Single substitutions in a nanobody against an Enterobacter winged helix-turn-helix domain-containing protein

Target sequence: MLNTIAIGTSLTLDVQTRELTWTDTQESVTLPQSAYLCLAALAEAQGEVLSQEQLMEIGWRSAGVEVIDDSVRVMITKLRRAFAQLDLQEAITLIAVTRSGYRLLVREASSELPPPAQDEPAVPDVPPVAAHAPARDCRF

Starting nanobody, the binder, numbered sequentially along its chain: QVQLVETGGGLVQPGGSLRLSCTASGFTFNMLFSTWYRQAPGKQRELVAVIFAKSGIRNYTDSVRGRFTISRDNTKNMVYLQMNSLKPEDTAVYYCNVAADASWGQGTQVTVSS

Predicted starting complex, target first:
Amino acid sequence: MLNTIAIGTSLTLDVQTRELTWTDTQESVTLPQSAYLCLAALAEAQGEVLSQEQLMEIGWRSAGVEVIDDSVRVMITKLRRAFAQLDLQEAITLIAVTRSGYRLLVREASSELPPPAQDEPAVPDVPPVAAHAPARDCRF
Amino acid sequence: QVQLVETGGGLVQPGGSLRLSCTASGFTFNMLFSTWYRQAPGKQRELVAVIFAKSGIRNYTDSVRGRFTISRDNTKNMVYLQMNSLKPEDTAVYYCNVAADASWGQGTQVTVSS
Repeated sequence: MLNTIAIGTSLTLDVQTRELTWTDTQESVTLPQSAYLCLAALAEAQGEVLSQEQLMEIGWRSAGVEVIDDSVRVMITKLRRAFAQLDLQEAITLIAVTRSGYRLLVREASSELPPPAQDEPAVPDVPPVAAHAPARDCRF
Repeated sequence: QVQLVETGGGLVQPGGSLRLSCTASGFTFNMLFSTWYRQAPGKQRELVAVIFAKSGIRNYTDSVRGRFTISRDNTKNMVYLQMNSLKPEDTAVYYCNVAADASWGQGTQVTVSS
């Protein structure tokens, strides 16, 4: 079995190595544990918002590590830098939702249109749902 | 609110096996992920294993990788931790969590000693 989580059609996250890889080029970056766990949870949420408290629990407290107010923002910055390093900032966006938290927006392959609440009309080629995700469109 | 009950702990010899169970009740079992943690005396609670609800992907802390297996059964609202090749270092109280609600159960004691 592959130990990877697919994020959209272009990106995989390896659960053993914590490597985030662009499938077209095989370029990768290794994520710190907190960033890895938070990204996995954001991807699993399929575009729903995770609160700052949820992210603190997932990324730090789950490992028994203390966390402070700025930790999530620093982690989000690291993730954005990783996406930019892989030239994926157009395909994958971390959206801050004021006073609520963060959500991950993933564009499907071949789609560049604004990902509103994109209701996933678009590409049923790839699971999971809306993955392909229903990340678009405030679609819930 | 989710209520959690951990069971299956006990005293076991090094090299032995235990299977921990976590029963979750309350809201839907479809939380984003389920985790097992452990806390040894005098140490911080640490993540042992996580399983993501939709993808089924699993992750483990390095010290248990290859020996422990997390799984879940949504129809029974159960999360499991199969622990093989147990070592004295695995001695701890084990807790499950199904995320967001933050309510901890009482935990189940695992003691590995000869």

Every structure described here, and every rise, fall or lack of change in binding, was estimated by computation rather than measured.

Round 1 made the substitution A99N in CDR3. The starting binder could not be placed reliably on the target, so Ala99 had no assignable contacts. Versus the start, the A99N variant was predicted to be much the stronger binder, and it became the baseline. Asn99 hydrogen-bonded to target Gln54 through its backbone. Alanine has the same backbone groups, so the bond alone did not explain the gain; asparagine may have favored a suitable loop shape.

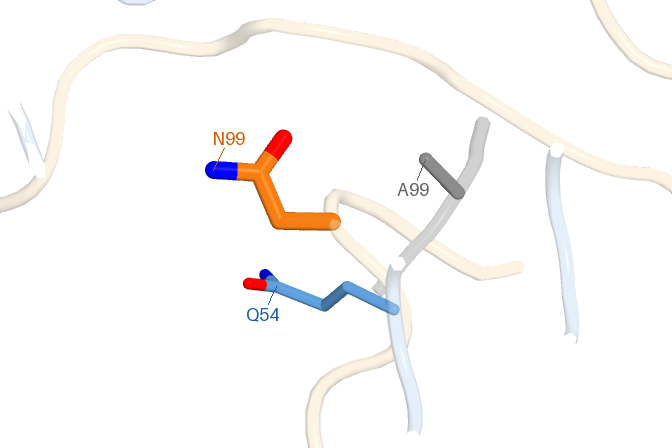
A99N beside target Gln54, with the old side chain in gray, the new one in orange and target residues in blue. Only one of the repeated predictions is pictured each time, with dashes for its possible hydrogen bonds; some don't hold up in repeat predictions, and the text doesn't count them.

Round 2 tried V50Q in CDR2, where Val50 rested against target Ser62. The substitution was computed to be highly unfavorable for binding and was dropped. The variant had no dependable docking position, perhaps because a longer, polar side chain fitted poorly in the space of a compact valine.

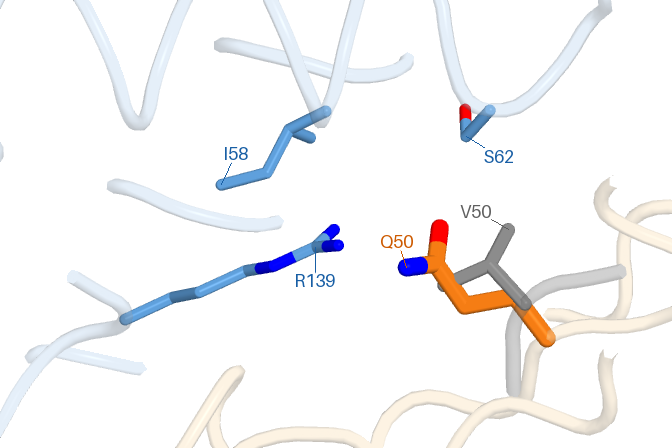
V50Q with target Ile58, Ser62 and Arg139.

Round 3 tested F33N in CDR1. Phe33 lay against Gln54 and Ile58 on a target helix. The predicted consequence for complex formation was a large loss, and Phe33 stayed. No credible complex emerged, probably because a small amide could not replace the ring's broad nonpolar surface.

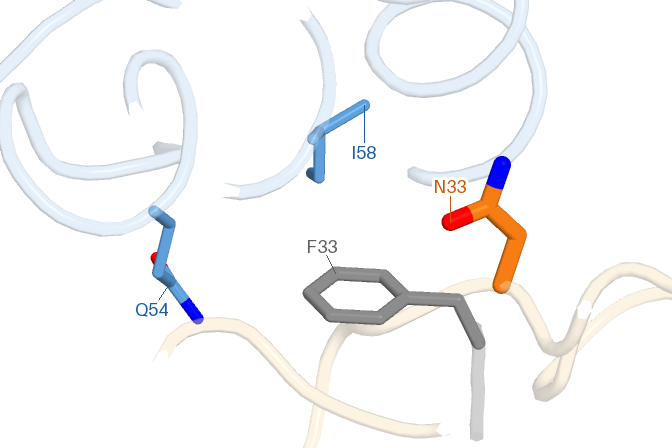
F33N near target Gln54 and Ile58.

Round 4 introduced F52Y in CDR2, where Phe52 touched target Ala40, Ala41, Glu44 and Ile58. Versus the baseline, this variant was probably a far weaker binder, and it was set aside. Tyr52 kept only Ala40 and Glu44. The binder shifted, and its Tyr37 and Leu47 traded contact with target Glu57 for Ser62. The added hydroxyl may have been too bulky or polar for this largely hydrophobic patch.

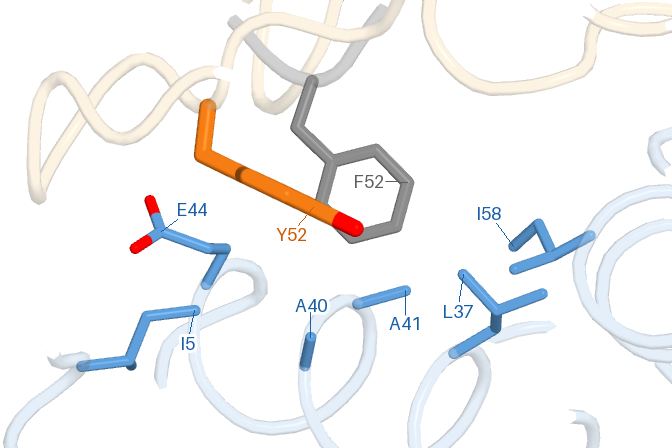
F52Y among target Ile5, Leu37, Ala40, Ala41, Glu44 and Ile58.

Round 5 removed the same side chain with F52G. This was predicted to be very unfavorable for binding and was not kept. The binder no longer settled in a defined position, presumably because glycine left the patch uncovered and loosened the loop.

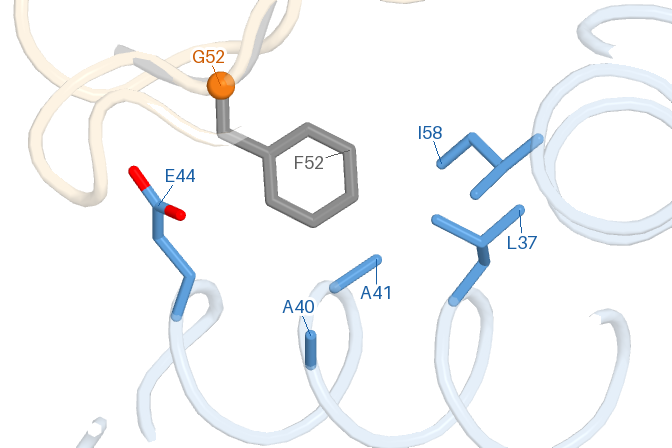
F52G laid onto the baseline pose, with target Leu37, Ala40, Ala41, Glu44 and Ile58.

Round 6 made A53L in CDR2, where the backbone of Ala53 hydrogen-bonded to target Glu44. The computed effect on complex formation was a gain, and A99N+A53L became the baseline. Leu53 lost that bond and only grazed Glu44. Binder Phe52, however, now reached target Leu37, and binder Lys54 exchanged its earlier Glu44 contacts for a hydrogen bond to that residue's backbone. The benefit may have come from reseating the loop, since leucine itself contributed little contact.

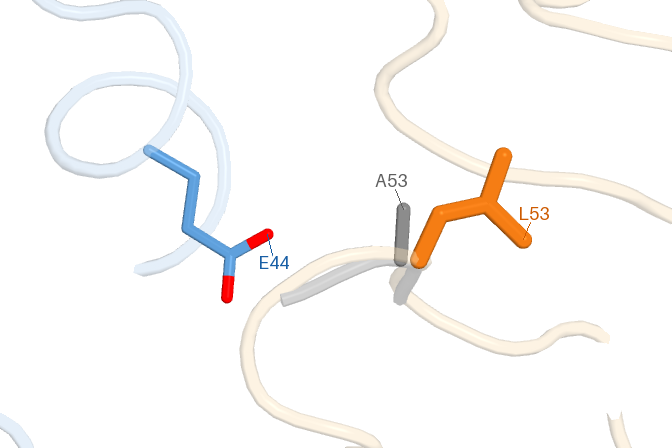
A53L next to target Glu44.

Round 7 tried N59W in CDR2. Asn59 sat against target Ser62 and hydrogen-bonded to it. Against the new baseline, the variant was predicted to be the weaker binder, so Asn59 was retained. Trp59 lay instead against target Gln33 and Leu37. The binder moved, separating its Phe33, Leu47 and Val50 from target Gln54, Glu57 and Ser62, respectively. The new contacts apparently did not make up for the lost hydrogen bond and packing.

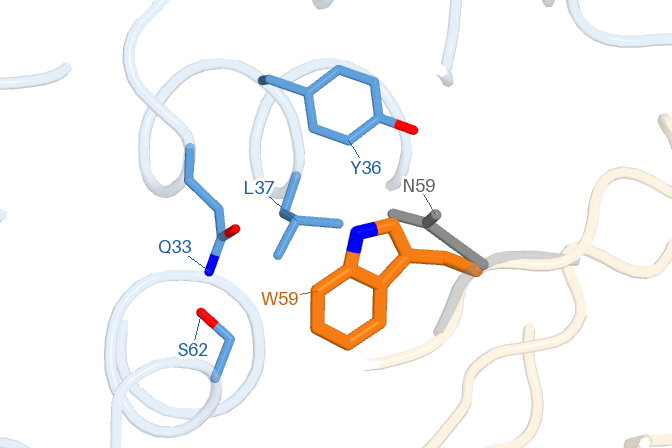
N59W with target Gln33, Tyr36, Leu37 and Ser62, the baseline binder laid onto the new pose.

Round 8 tested S55H in CDR2, where Ser55 hydrogen-bonded to target Glu44 through both backbone and side chain. S55H was modelled as strongly unfavorable for binding and was discarded. His55 still touched Glu44 but without hydrogen bonds, and in the shifted complex binder Lys54 lost its bond too. A small hydroxyl side chain probably let the loop approach the carboxylate in a way that an imidazole ring could not.

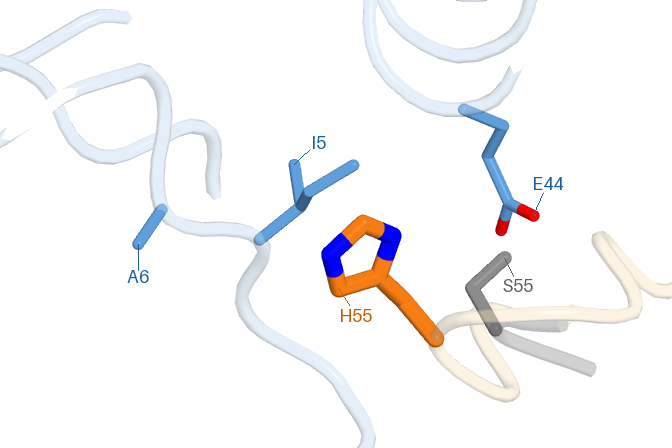
S55H alongside target Ile5, Ala6 and Glu44.

Round 9 applied N59D to the binder's hydrogen-bonding partner of target Ser62. The predicted result for complex formation was a large loss, and the baseline stood. Asp59 touched target Val15 and Tyr36 and hydrogen-bonded to the latter, while the displaced binder lost packing at Phe33, Leu47 and Val50. Aspartate resembles asparagine in shape but is charged and lacks the amide's hydrogen-bond donor, which the Ser62 contact may have needed.

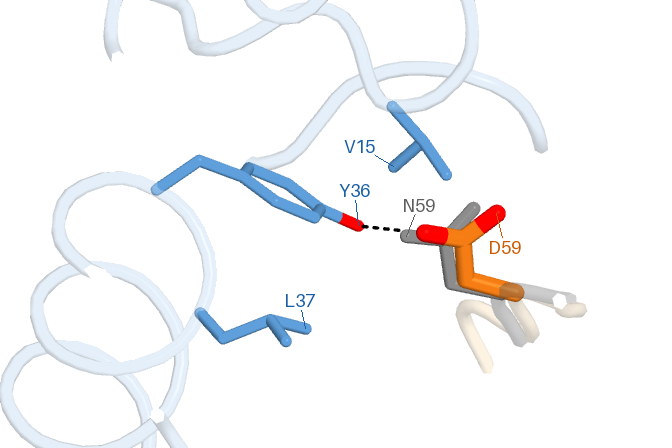
N59D with target Val15, Tyr36 and Leu37, the baseline binder superposed on the new pose.

Round 10 made L32I in CDR1, where Leu32 touched target Ala45. Versus the baseline, the variant was probably about as good a binder, and it was not adopted. Ile32 kept the Ala45 contact, and binder Ile57 picked up target Tyr36. This spot seemed to accept either branching pattern in a hydrophobic side chain.

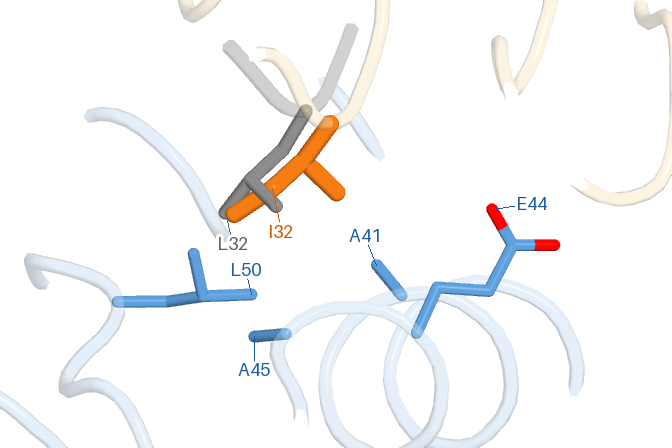
L32I near target Ala41, Glu44, Ala45 and Leu50.

Round 11 tried N59T, again replacing the amide bonded to target Ser62. It was computed to be very unfavorable for binding and was left behind. Thr59 merely brushed target Leu37, and the binder shifted so that its Leu47 left target Glu57 and Arg61. Threonine may have been too short to reach Ser62. Like tryptophan and aspartate, it lost that bond and disturbed the pose.

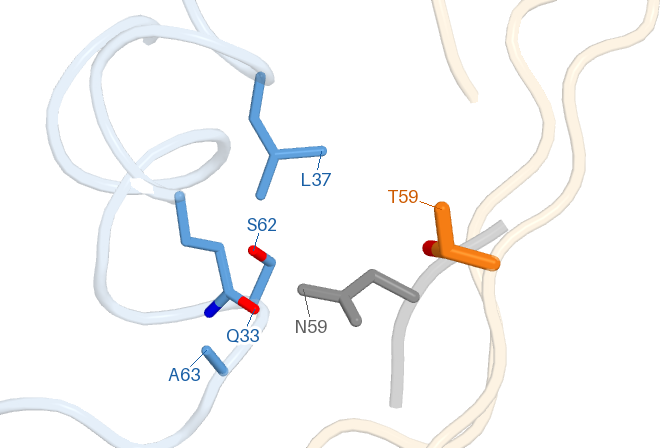
N59T with target Gln33, Leu37, Ser62 and Ala63.

Round 12 tested F33I at the ring lying against target Gln54 and Ile58. The modelled consequence for the complex was a large loss, so Phe33 remained. As with asparagine, the binder could not be docked with confidence. Hydrophobicity alone seemed insufficient, suggesting that the ring's size or flatness mattered.

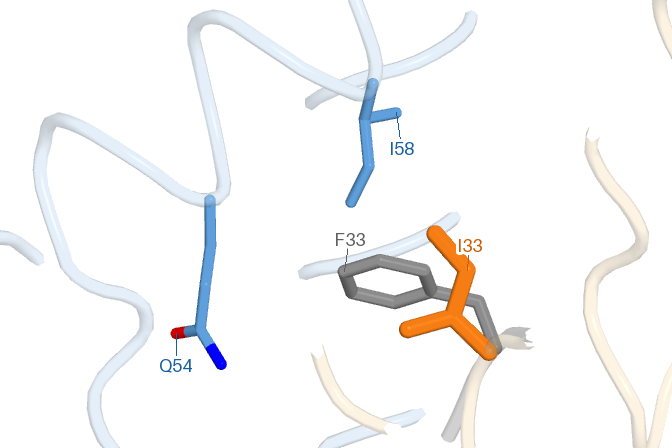
F33I placed on the baseline pose beside target Gln54 and Ile58.

Round 13 introduced F52V. In this baseline, Phe52 touched target Leu37, Ala40, Ala41, Glu44 and Ile58. The variant was predicted to be much the weaker binder and was not carried forward. Val52 retained only Glu44, and binder Lys54 lost its bond to the Glu44 backbone. Although nonpolar, valine was probably too short to cover the patch.

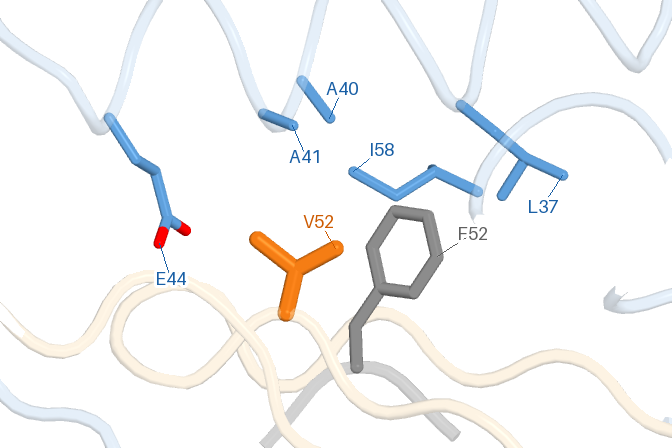
F52V facing target Leu37, Ala40, Ala41, Glu44 and Ile58.

Round 14 replaced the same phenylalanine through F52I. The substitution was predicted to be roughly neutral for binding, and the baseline was unchanged. Ile52 reached target Ala40, Ala41 and Glu44 but missed Leu37 and Ile58. Binder Leu32, Ile57 and Asn59 gained contacts with target Leu50, Tyr36 and Leu37, respectively, perhaps compensating. An aromatic ring thus appeared unnecessary here, given enough nonpolar reach.

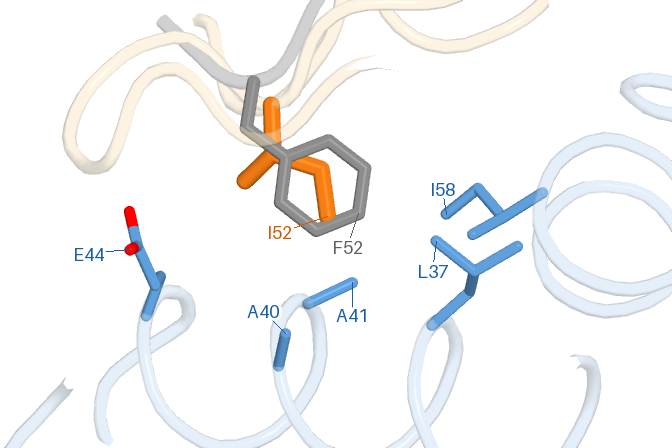
F52I with target Leu37, Ala40, Ala41, Glu44 and Ile58.

Round 15 tried F52T against the same target patch. Its computed effect on complex formation was a large loss, and it was dropped. Thr52 hydrogen-bonded to target Glu44, as did the backbones of binder Leu53 and Lys54, but the ring's packing was gone. Polar bonds at the edge apparently could not replace coverage of the nonpolar surface.

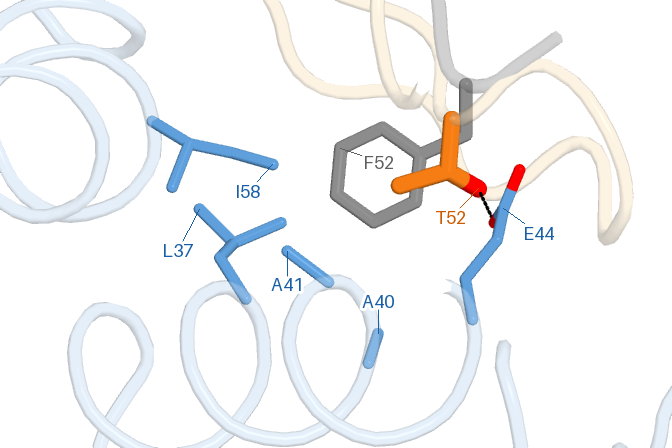
F52T opposite target Leu37, Ala40, Ala41, Glu44 and Ile58.

Round 16 made F33P, at the binder's contact with target Gln54 and Ile58. Versus the baseline, this was probably a far weaker binder, and it was not kept. Its placement on the target was uncertain. Like asparagine and isoleucine, proline lacked the broad aromatic face, and it may also have distorted the backbone.

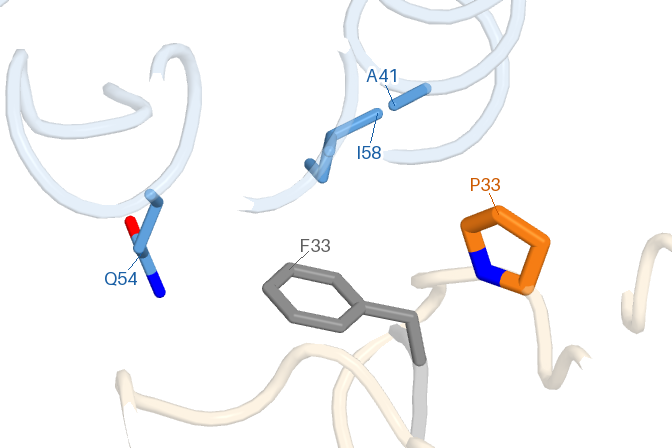
F33P with target Ala41, Gln54 and Ile58.

Round 17 tested F52N at the ring spanning target Leu37, Ala40, Ala41, Glu44 and Ile58. It was predicted to be highly unfavorable for binding and was set aside. No reliable binding mode was found, consistent with a short polar amide being a poor match for alanine and isoleucine side chains.

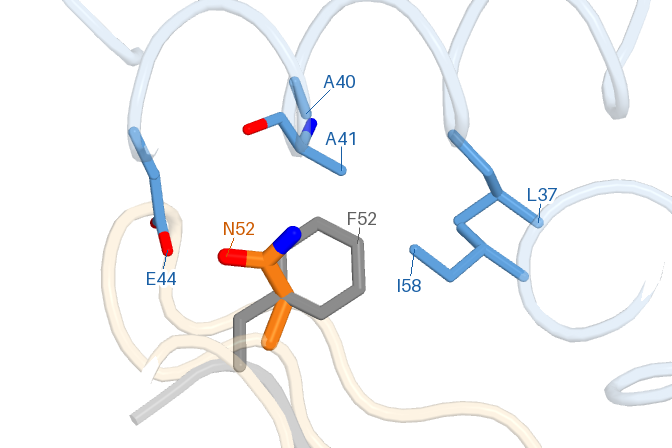
F52N overlaid on the baseline pose, with target Leu37, Ala40, Ala41, Glu44 and Ile58.

Round 18 applied F52L to that same ring. The predicted consequence for complex formation was a gain, and the variant became the baseline. Leu52 gave up target Leu37 but kept Ala40, Ala41, Glu44 and, unlike isoleucine, Ile58. Binder Asn30 gained a hydrogen bond to target Glu48, and binder Lys54 settled against Glu44, bonding through its own backbone. Leucine probably spanned the patch while letting neighboring residues fit more closely than the ring had.

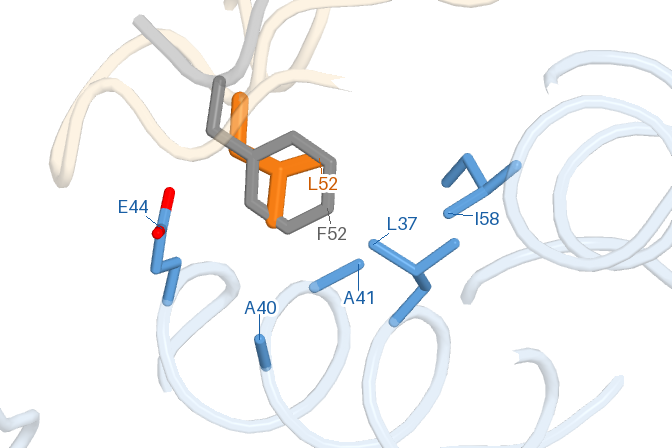
F52L among target Leu37, Ala40, Ala41, Glu44 and Ile58.

The best design overall was A99N+A53L+F52L, which had a confidently modelled interface and was predicted to bind far better than the start.

Final sequence: QVQLVETGGGLVQPGGSLRLSCTASGFTFNMLFSTWYRQAPGKQRELVAVILLKSGIRNYTDSVRGRFTISRDNTKNMVYLQMNSLKPEDTAVYYCNVNADASWGQGTQVTVSS

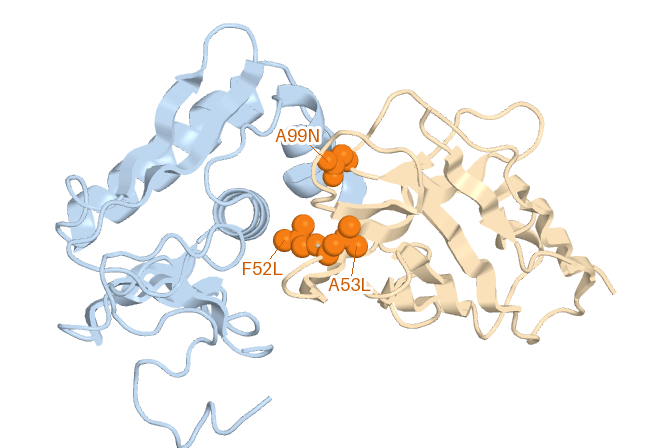
The final complex, with the target in pale blue, the binder in pale orange and the side chains changed from the start as orange spheres.

The predictions favored a binder that covered the target's helical patch of Ala40, Ala41 and Ile58 with a nonpolar side chain at position 52. Leucine did best, phenylalanine and isoleucine were serviceable, and small or polar residues and tyrosine did poorly. They also favored the ring of binder Phe33 against target Gln54 and Ile58, and compact Val50 beside target Ser62. Binder position 32 accepted leucine or isoleucine against target Ala45.

Around this packing, the preferred polar residues were small and uncharged: binder Ser55 for target Glu44 and binder Asn59 for target Ser62. Asn99 and Leu53 in the binder were both favored, though possibly through loop shape. Binder Asn30, Tyr37, Leu47, Lys54, Ile57 and Thr61 also met the target, but were never varied. The changes to avoid, on these predictions, were removing the ring at 33, glutamine at 50, histidine at 55, replacing the amide at 59, and trading nonpolar coverage at 52 for hydrogen bonds.